# Reading a minibinder's interface with UPF0235 protein A3H95_01575

The surface that this binder covers is a patch of β-strands, bordered by loops and helical segments, where small and hydrophobic side chains lie among charged ones. It belongs to the bacterial UPF0235 protein A3H95_01575, and the binder is a three-helix minibinder of 63 residues.

Target sequence: MRDTGAGVELDVRVIPRARKTAAAGIRDATLVIRLAAPPVEGAANTALVTFLSEALGVPRRAVVVLSGERSRHKRVAVAGVTAALVRERLLL

Starting binder: QSYFTEEERRAFVTELMYAIAEADREGLSDAEFRELLREILRKYGKKISSSSIASIVENIFRQ

Folding the sequences together gives this model.
Amino acid sequence: MRDTGAGVELDVRVIPRARKTAAAGIRDATLVIRLAAPPVEGAANTALVTFLSEALGVPRRAVVVLSGERSRHKRVAVAGVTAALVRERLLL
Amino acid sequence: QSYFTEEERRAFVTELMYAIAEADREGLSDAEFRELLREILRKYGKKISSSSIASIVENIFRQ
């Protein structure tokens, strides 16, 4: 997780088909997020963006998947938050 | 991808995040925000017309 002054860049690993969407901590400097979504490319990304937007209190356009759209390993930018806020809201 | 140094990529992402934060603070319409993004993309467009940048913009406006 990198604080850029304008927001935070996150390395995220998604686990699809979960019972409940939730942050599941950090493993190897990667934020693990369980998604209650099928392992379908668009559905997983939509669920991830929705979860982060709601959890961090930012509009959806503030959450940008930078790379890894077809991968479980994604890089995500969140504008207008600090690393401290992210840790607090996601119980890291 | 290969034509973006890590330094250039971070600068682009930082400007993008500042633009999003400014748009939220000022309550810009989608049209106004699109113009702001166009300026950022013009700045970096000589290095890339790549699917990566287009994908990022599409993700922003599809949300």

All structures and outcomes here are computed predictions, and none has been tested by experiment.

At the start, the binder's first helix lays V13, M17 and I20 across the patch, its D24 and D30 form salt bridges with target R61, and its terminal Q63 hydrogen-bonds to the target backbone. Each round mutates the best design so far, called the reference, and is judged against it. Mutations carry forward only when their variant becomes the reference.

## The first helix and its neighbouring loop

Q: In round 1, how does D24Q fare compared with the starting design?

A: It is predicted to fare about equally, so the reference stays. Binder D24, in the first helix, pairs with target R61. Glutamine gives up that salt bridge and rests against target P59 instead. Either the new contact compensates, or the salt bridge is worth little, as is often true of charge pairs exposed to water.

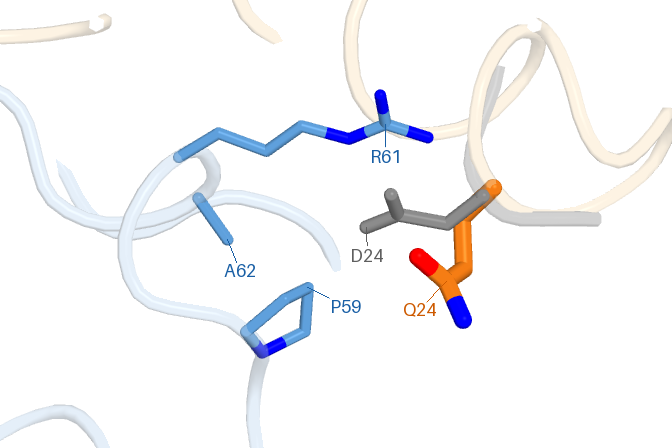
D24Q beside target P59, R61 and A62, with the old side chain in gray, the new one in orange and target residues in blue. Only one of the repeated predictions is pictured each time, with dashes for its possible hydrogen bonds; a bond that most other predictions lack is treated as absent in the text.

Q: Should round 2's R10K/I20V/L28P go into affinity maturation?

A: No; it is predicted to undermine binding. In the reference, binder R10 lies against target R2, I20 nestles among target R61, A62 and A79, and loop residue L28 only grazes target R61. The variant cannot be placed reliably on the target. Valine may leave a gap, or proline may distort the loop, but this round cannot separate the three mutations.

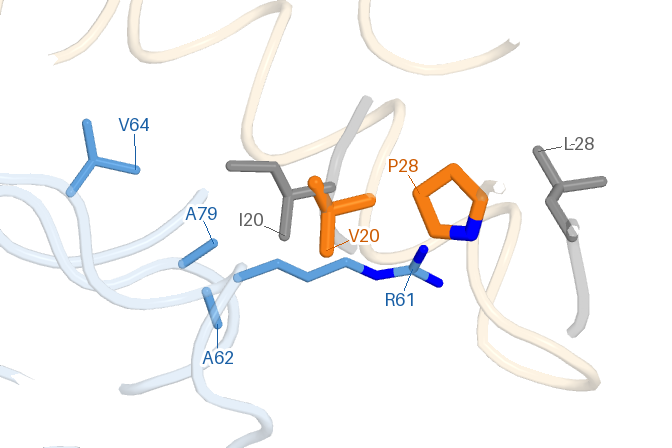
I20V and L28P laid onto the earlier design's pose, with target R61, A62, V64 and A79.

Q: Round 3 introduces R10Q. What happens to binding?

A: Predicted binding stays put, and R10 remains. This first-helix arginine sits close to another positive side chain, target R2. Glutamine keeps the contact while removing the like charge, so any repulsion there appears to cost little.

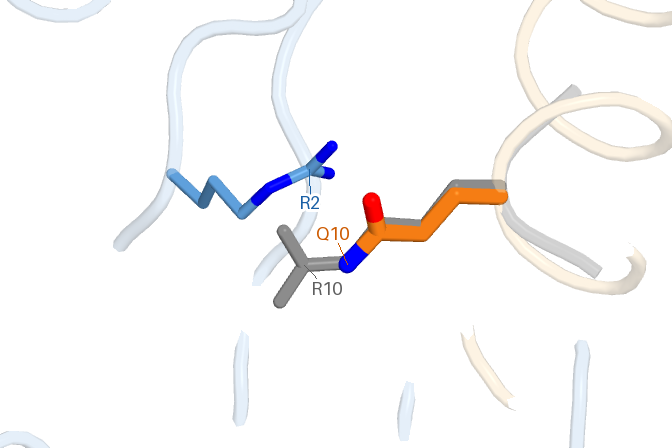
R10Q next to target R2.

Q: In round 4, does D24H help or hurt?

A: It helps predicted binding, and the variant becomes the reference. Histidine trades the salt bridge to target R61 for contact with target P59, and the surroundings rearrange. Binder I60 and F61 now meet target R61, with I60 adding a backbone hydrogen bond, while binder A23 and F33 lose their hold on it. Binder N59 also loses its hydrogen bond to the backbone of target V65.

Glutamine reaches the same proline without a gain, so merely touching it is not enough. A flat ring may suit proline better, or the benefit may come from the shifted third-helix contacts.

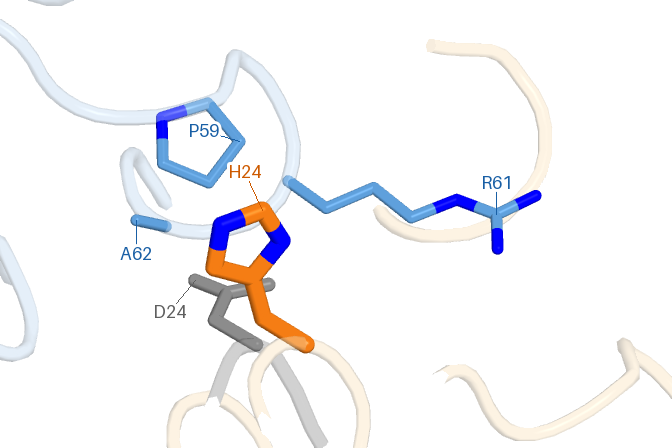
D24H with target P59, R61 and A62.

Q: How does round 5's Y18W compare with the reference?

A: It is predicted to fare far worse and is dropped. Binder Y18, in the first helix, leans on target A6 in a loop. With tryptophan, no dependable binding arrangement emerges. The larger double ring may simply not fit beside that loop.

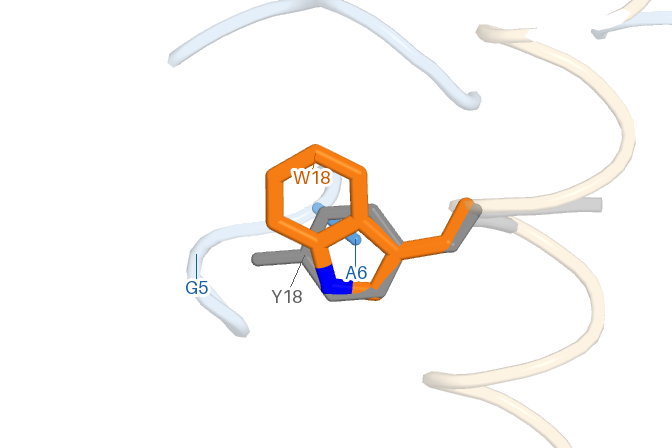
Y18W beside target G5 and A6.

## The second and third helices and the binder's tail

Q: Does round 6's L41V/S52K belong in affinity maturation?

A: Yes; it is predicted to boost binding, and both mutations enter the reference. Binder position 41, in the second helix, has no lasting target contact as leucine or valine. S52, in the third helix, has none either, but the longer lysine forms a salt bridge with target E69 and a hydrogen bond to the backbone of target L66. These contacts offer a plausible explanation, although neither mutation is tested alone.

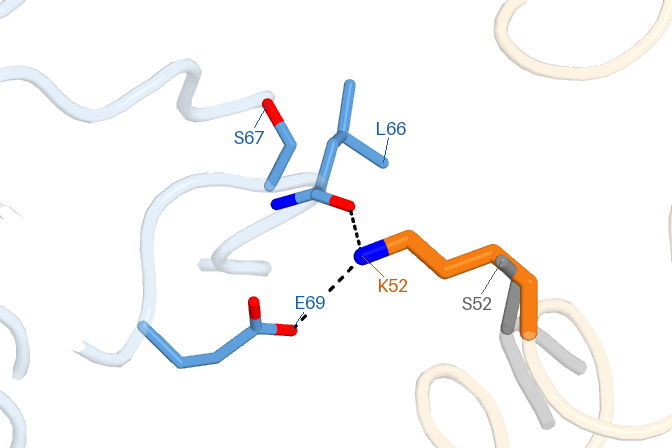
S52K with target L66, S67 and E69.

Q: What happens to binding when round 7 brings in Q63L?

A: Predicted binding decreases sharply, so Q63 stays. The binder's terminal glutamine touches target V49 and R60 and hydrogen-bonds to the backbone of target R60 and V63. Leucine, whose side chain cannot form hydrogen bonds, sits against target T46 and V49 instead. Target R61 also slips from binder I60 and F61 back to A23 and F33. The tail's polar contacts seem to hold the end of the third helix in place.

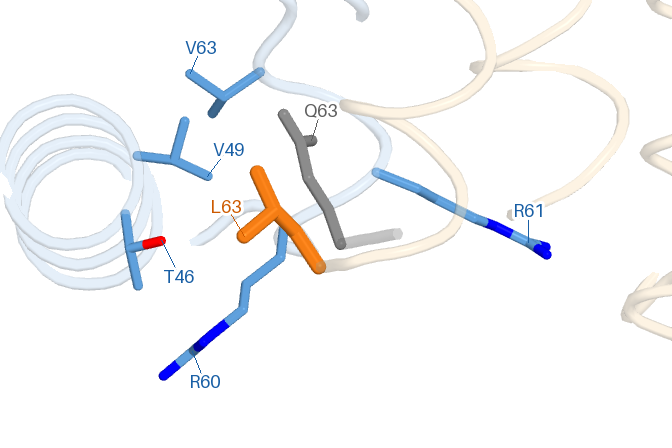
Q63L among target T46, V49, R60, R61 and V63.

Q: Does H24E/K52E, in round 8, help or hurt?

A: It hurts predicted binding badly and is discarded. Binder E24 keeps the contact with target P59 and adds a salt bridge to target R61, which again leaves binder I60 and F61 for A23 and F33. Binder E52 loses the lysine's salt bridge and hydrogen bond and scarcely reaches target L66. An acid near target E69 may be repelled, and either mutation could contribute to the loss. Gaining a salt bridge at one site does not guarantee a better interface.

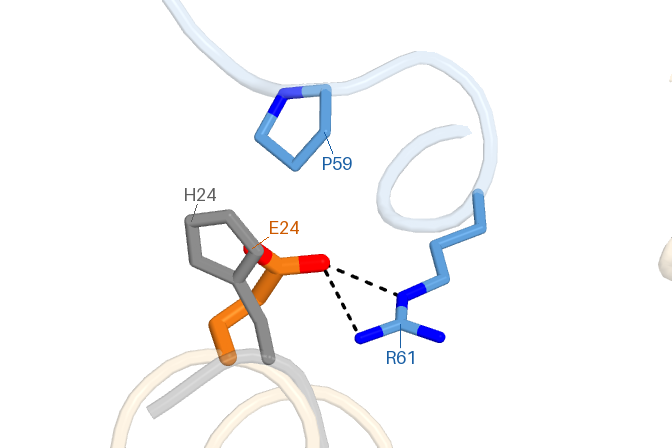
H24E with target P59 and R61.

Q: In round 9, how does D30Y/F61Y/Q63Y fare against the reference?

A: It fares far worse in the prediction, and none of the tyrosines is kept. Binder Y30, in the second helix, loses the aspartate's salt bridge to target R61, and binder Y61 only brushes that arginine where phenylalanine lies against it. Binder Y63 gains a hydrogen bond to target T46 but gives up those to the backbone of target R60 and V63. That loss echoes Q63L, though the blame cannot be divided here.

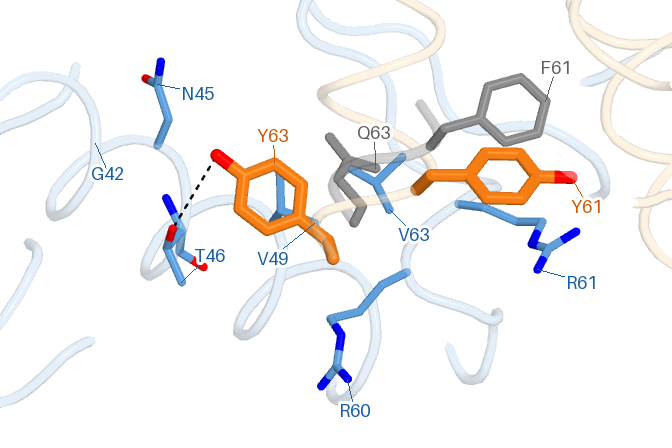
Q63Y and F61Y with target G42, N45, T46, V49, R60, R61 and V63.

Q: Should L36A, from round 10, go into affinity maturation?

A: It is optional; predicted binding seems unaffected, and the reference keeps L36. This second-helix position makes no consistent contact with the target before or after, and the binder apparently tolerates the smaller side chain.

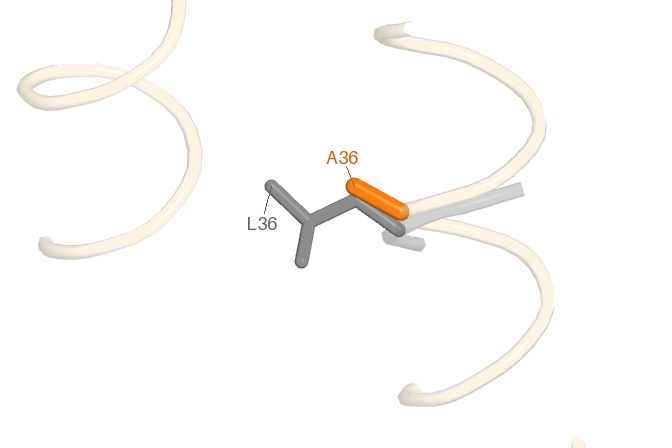
L36A, with no target residue close enough to be drawn.

Q: Suppose F33V is introduced in round 11. What happens to binding?

A: Binding is expected to fall steeply, so F33 remains. In the reference this second-helix residue only skims target R61, yet the valine variant has no trustworthy placement on the target. So slight a contact does not explain the result. The ring may support the binder's own fold, a job that a small, β-branched side chain could do poorly.

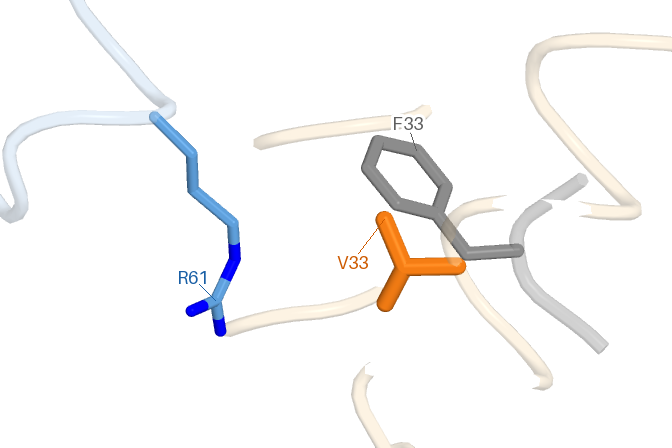
F33V near target R61.

Q: In round 12, is I48G a help or a hindrance?

A: It is predicted to help, and G48 joins the reference. This binder loop position has no persistent target contact in either form, and the only interface change is that binder Q63 no longer rests against target R60. The contacts leave the gain unexplained. Glycine might let the loop turn more comfortably between the helices.

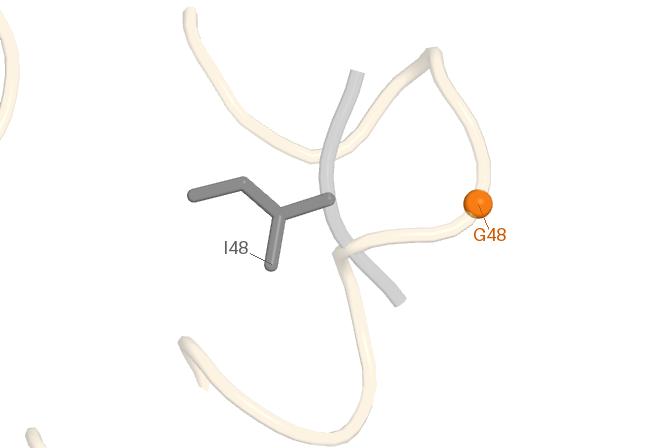
I48G, with the old binder laid onto the new pose and no target residue near enough to be drawn.

Q: How does round 13's F61A measure up to the reference?

A: It is predicted to fare far worse, and F61 is retained. The binder's third-helix phenylalanine lies against target R61, which alanine hardly reaches. Binder F33 and Q63 pick up contact with that arginine, and binder M17 shifts from target T4 to V78, without rescuing the design. The ring probably provides a broad surface for the arginine, support for the binder's helices, or both.

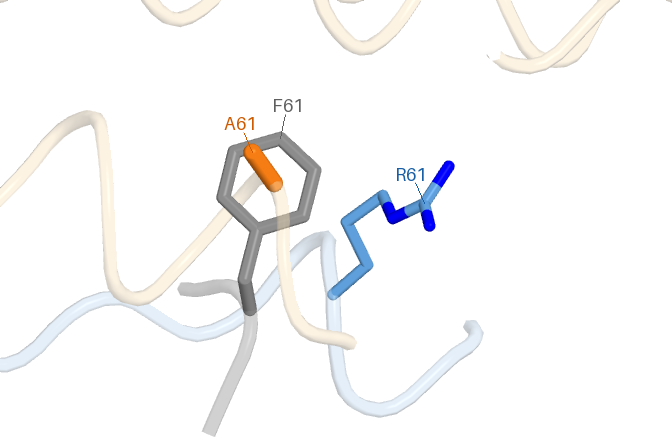
F61A beside target R61.

## The target's strands and flanking loops

Q: Should affinity maturation take up round 14's Y18K/A21I/N59R?

A: Yes; it seems to boost modelled binding, and all three mutations enter the reference. In the first helix, K18 largely lets go of target A6, while I21 reaches target A6, A79 and G80, where alanine has no stable contact. In the third helix, N59 only grazes target E69, whereas R59 forms a salt bridge with it and hydrogen-bonds to the backbone of target V65.

Elsewhere, binder M17 adds contact with target V8, binder I60 gains a backbone hydrogen bond to target R61, and binder K52 loses its salt bridge to target E69. This round alone cannot say which mutation matters.

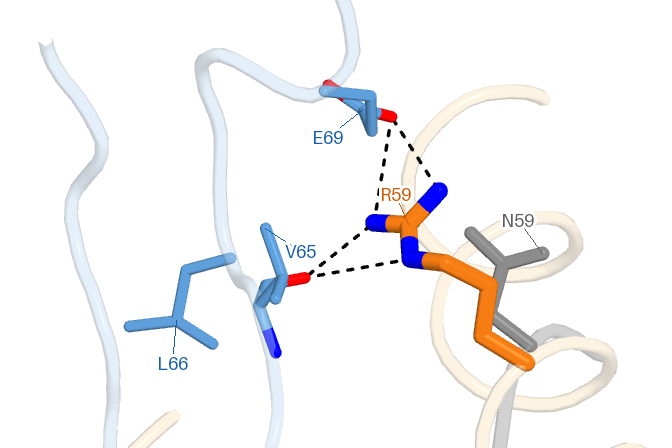
N59R with target V65, L66 and E69.

Q: Round 15 introduces the reversion R59N. What happens to binding?

A: Computed binding stays about level, and the reference keeps R59. Asparagine gives up the salt bridge and the bond to target V65, but hydrogen-bonds to target E69. Arginine therefore looks dispensable despite its contacts, which points to Y18K/A21I as the source of the previous gain. The added hydrophobic contact of binder I21 is a reasonable guess, but those two mutations are not separated.

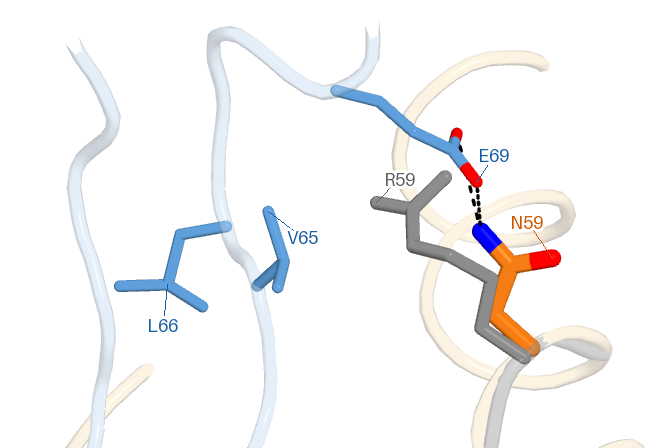
R59N alongside target V65, L66 and E69.

Q: Does round 16's M17E help or hurt?

A: It hurts predicted binding severely and is rejected. Binder M17, in the first helix, settles among target T4, A6, G7, V8, A77 and A79, a mostly nonpolar surface that suits a flexible hydrophobic chain. The glutamate variant finds no convincing position on the target. The likely cost is stripping water from a charge that has no partner there.

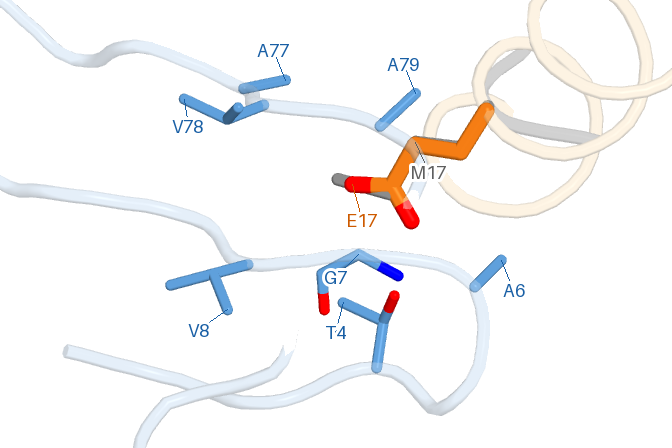
M17E laid onto the earlier design's pose, with target T4, A6, G7, V8, A77, V78 and A79.

Q: In round 17, how does K18Q/R59L/I60W fare compared with the reference?

A: Its predicted binding is far worse, so the reference stands. Binder position 18 remains at the fringe of target A6. Binder L59 still touches target E69 but loses the salt bridge and the hydrogen bond to target V65. Binder W60 contacts target R61 and V64, as isoleucine does, while binder L16 newly meets target V64 and binder F33 meets target R61. Tryptophan's bulk may shift the helices, or position 59 may need a polar group, which both asparagine and arginine supply. The combined change leaves this open.

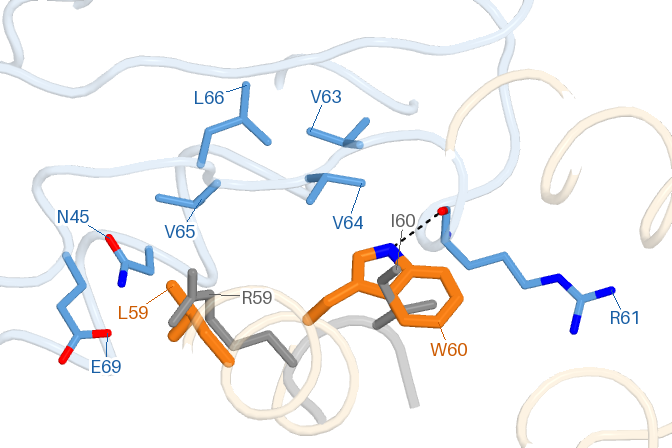
I60W and R59L with target N45, R61, V63, V64, V65, L66 and E69.

Q: In round 18, should R10Q be added to the present reference for affinity maturation?

A: It is optional; binding is predicted to be about the same, and R10 stays. As in round 3, the binder's glutamine keeps contact with target R2 and removes the like charge. The same outcome in two backgrounds suggests that this charge matters little.

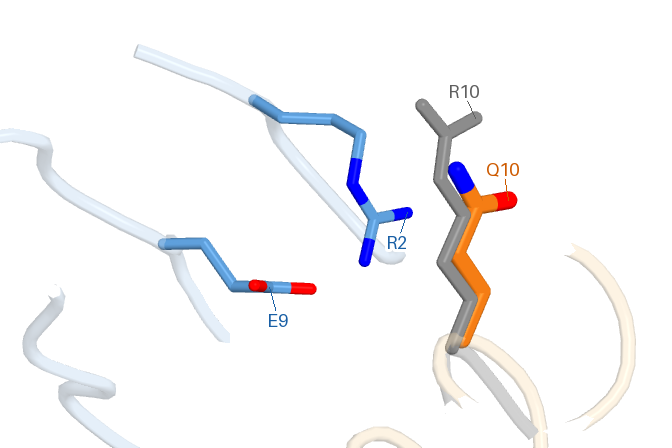
R10Q with target R2 and E9.

## The whole interface

The best design is the one from round 14. It carries Y18K/A21I/D24H/L41V/I48G/S52K/N59R, is predicted to be far better than the start, and has a confidently modelled interface.

Final binder: QSYFTEEERRAFVTELMKAIIEAHREGLSDAEFRELLREIVRKYGKKGSSSKIASIVERIFRQ

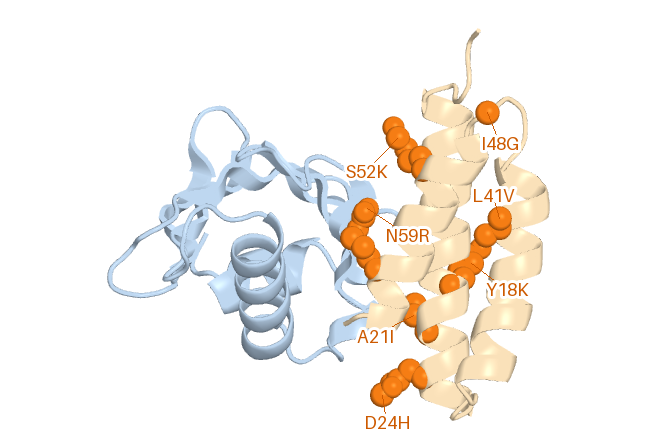
The final complex, with the target in pale blue, the binder in pale orange and side chains that differ from the start as orange spheres.

The predictions favor a hydrophobic face on the binder's first helix. V13, M17, I20 and I21 cover the target's strands and adjoining residues, with M17 on the nonpolar patch around target A6, A77 and A79. Near target P59 and R61, they favor histidine at binder position 24 and phenylalanine at 33 and 61, although those two phenylalanines may act partly by supporting the fold. Binder D30 and I60 also hold target R61, but neither is tested alone.

At the binder's C-terminal end, the predictions favor Q63 with its hydrogen bonds to the target backbone, and they accept either arginine or asparagine at position 59, facing target E69. Lysine at binder position 52 arrives as part of a favorable pair, and glycine at loop position 48 helps without steady contact.

The changes to avoid in the binder, by these predictions, are an acid at 17, tryptophan at 18, small replacements for the phenylalanines at 33 and 61, and leucine at 63. Acids at 24 and 52 together are also disfavored, as are the combinations that put larger aromatic rings at 60, 61 or 63.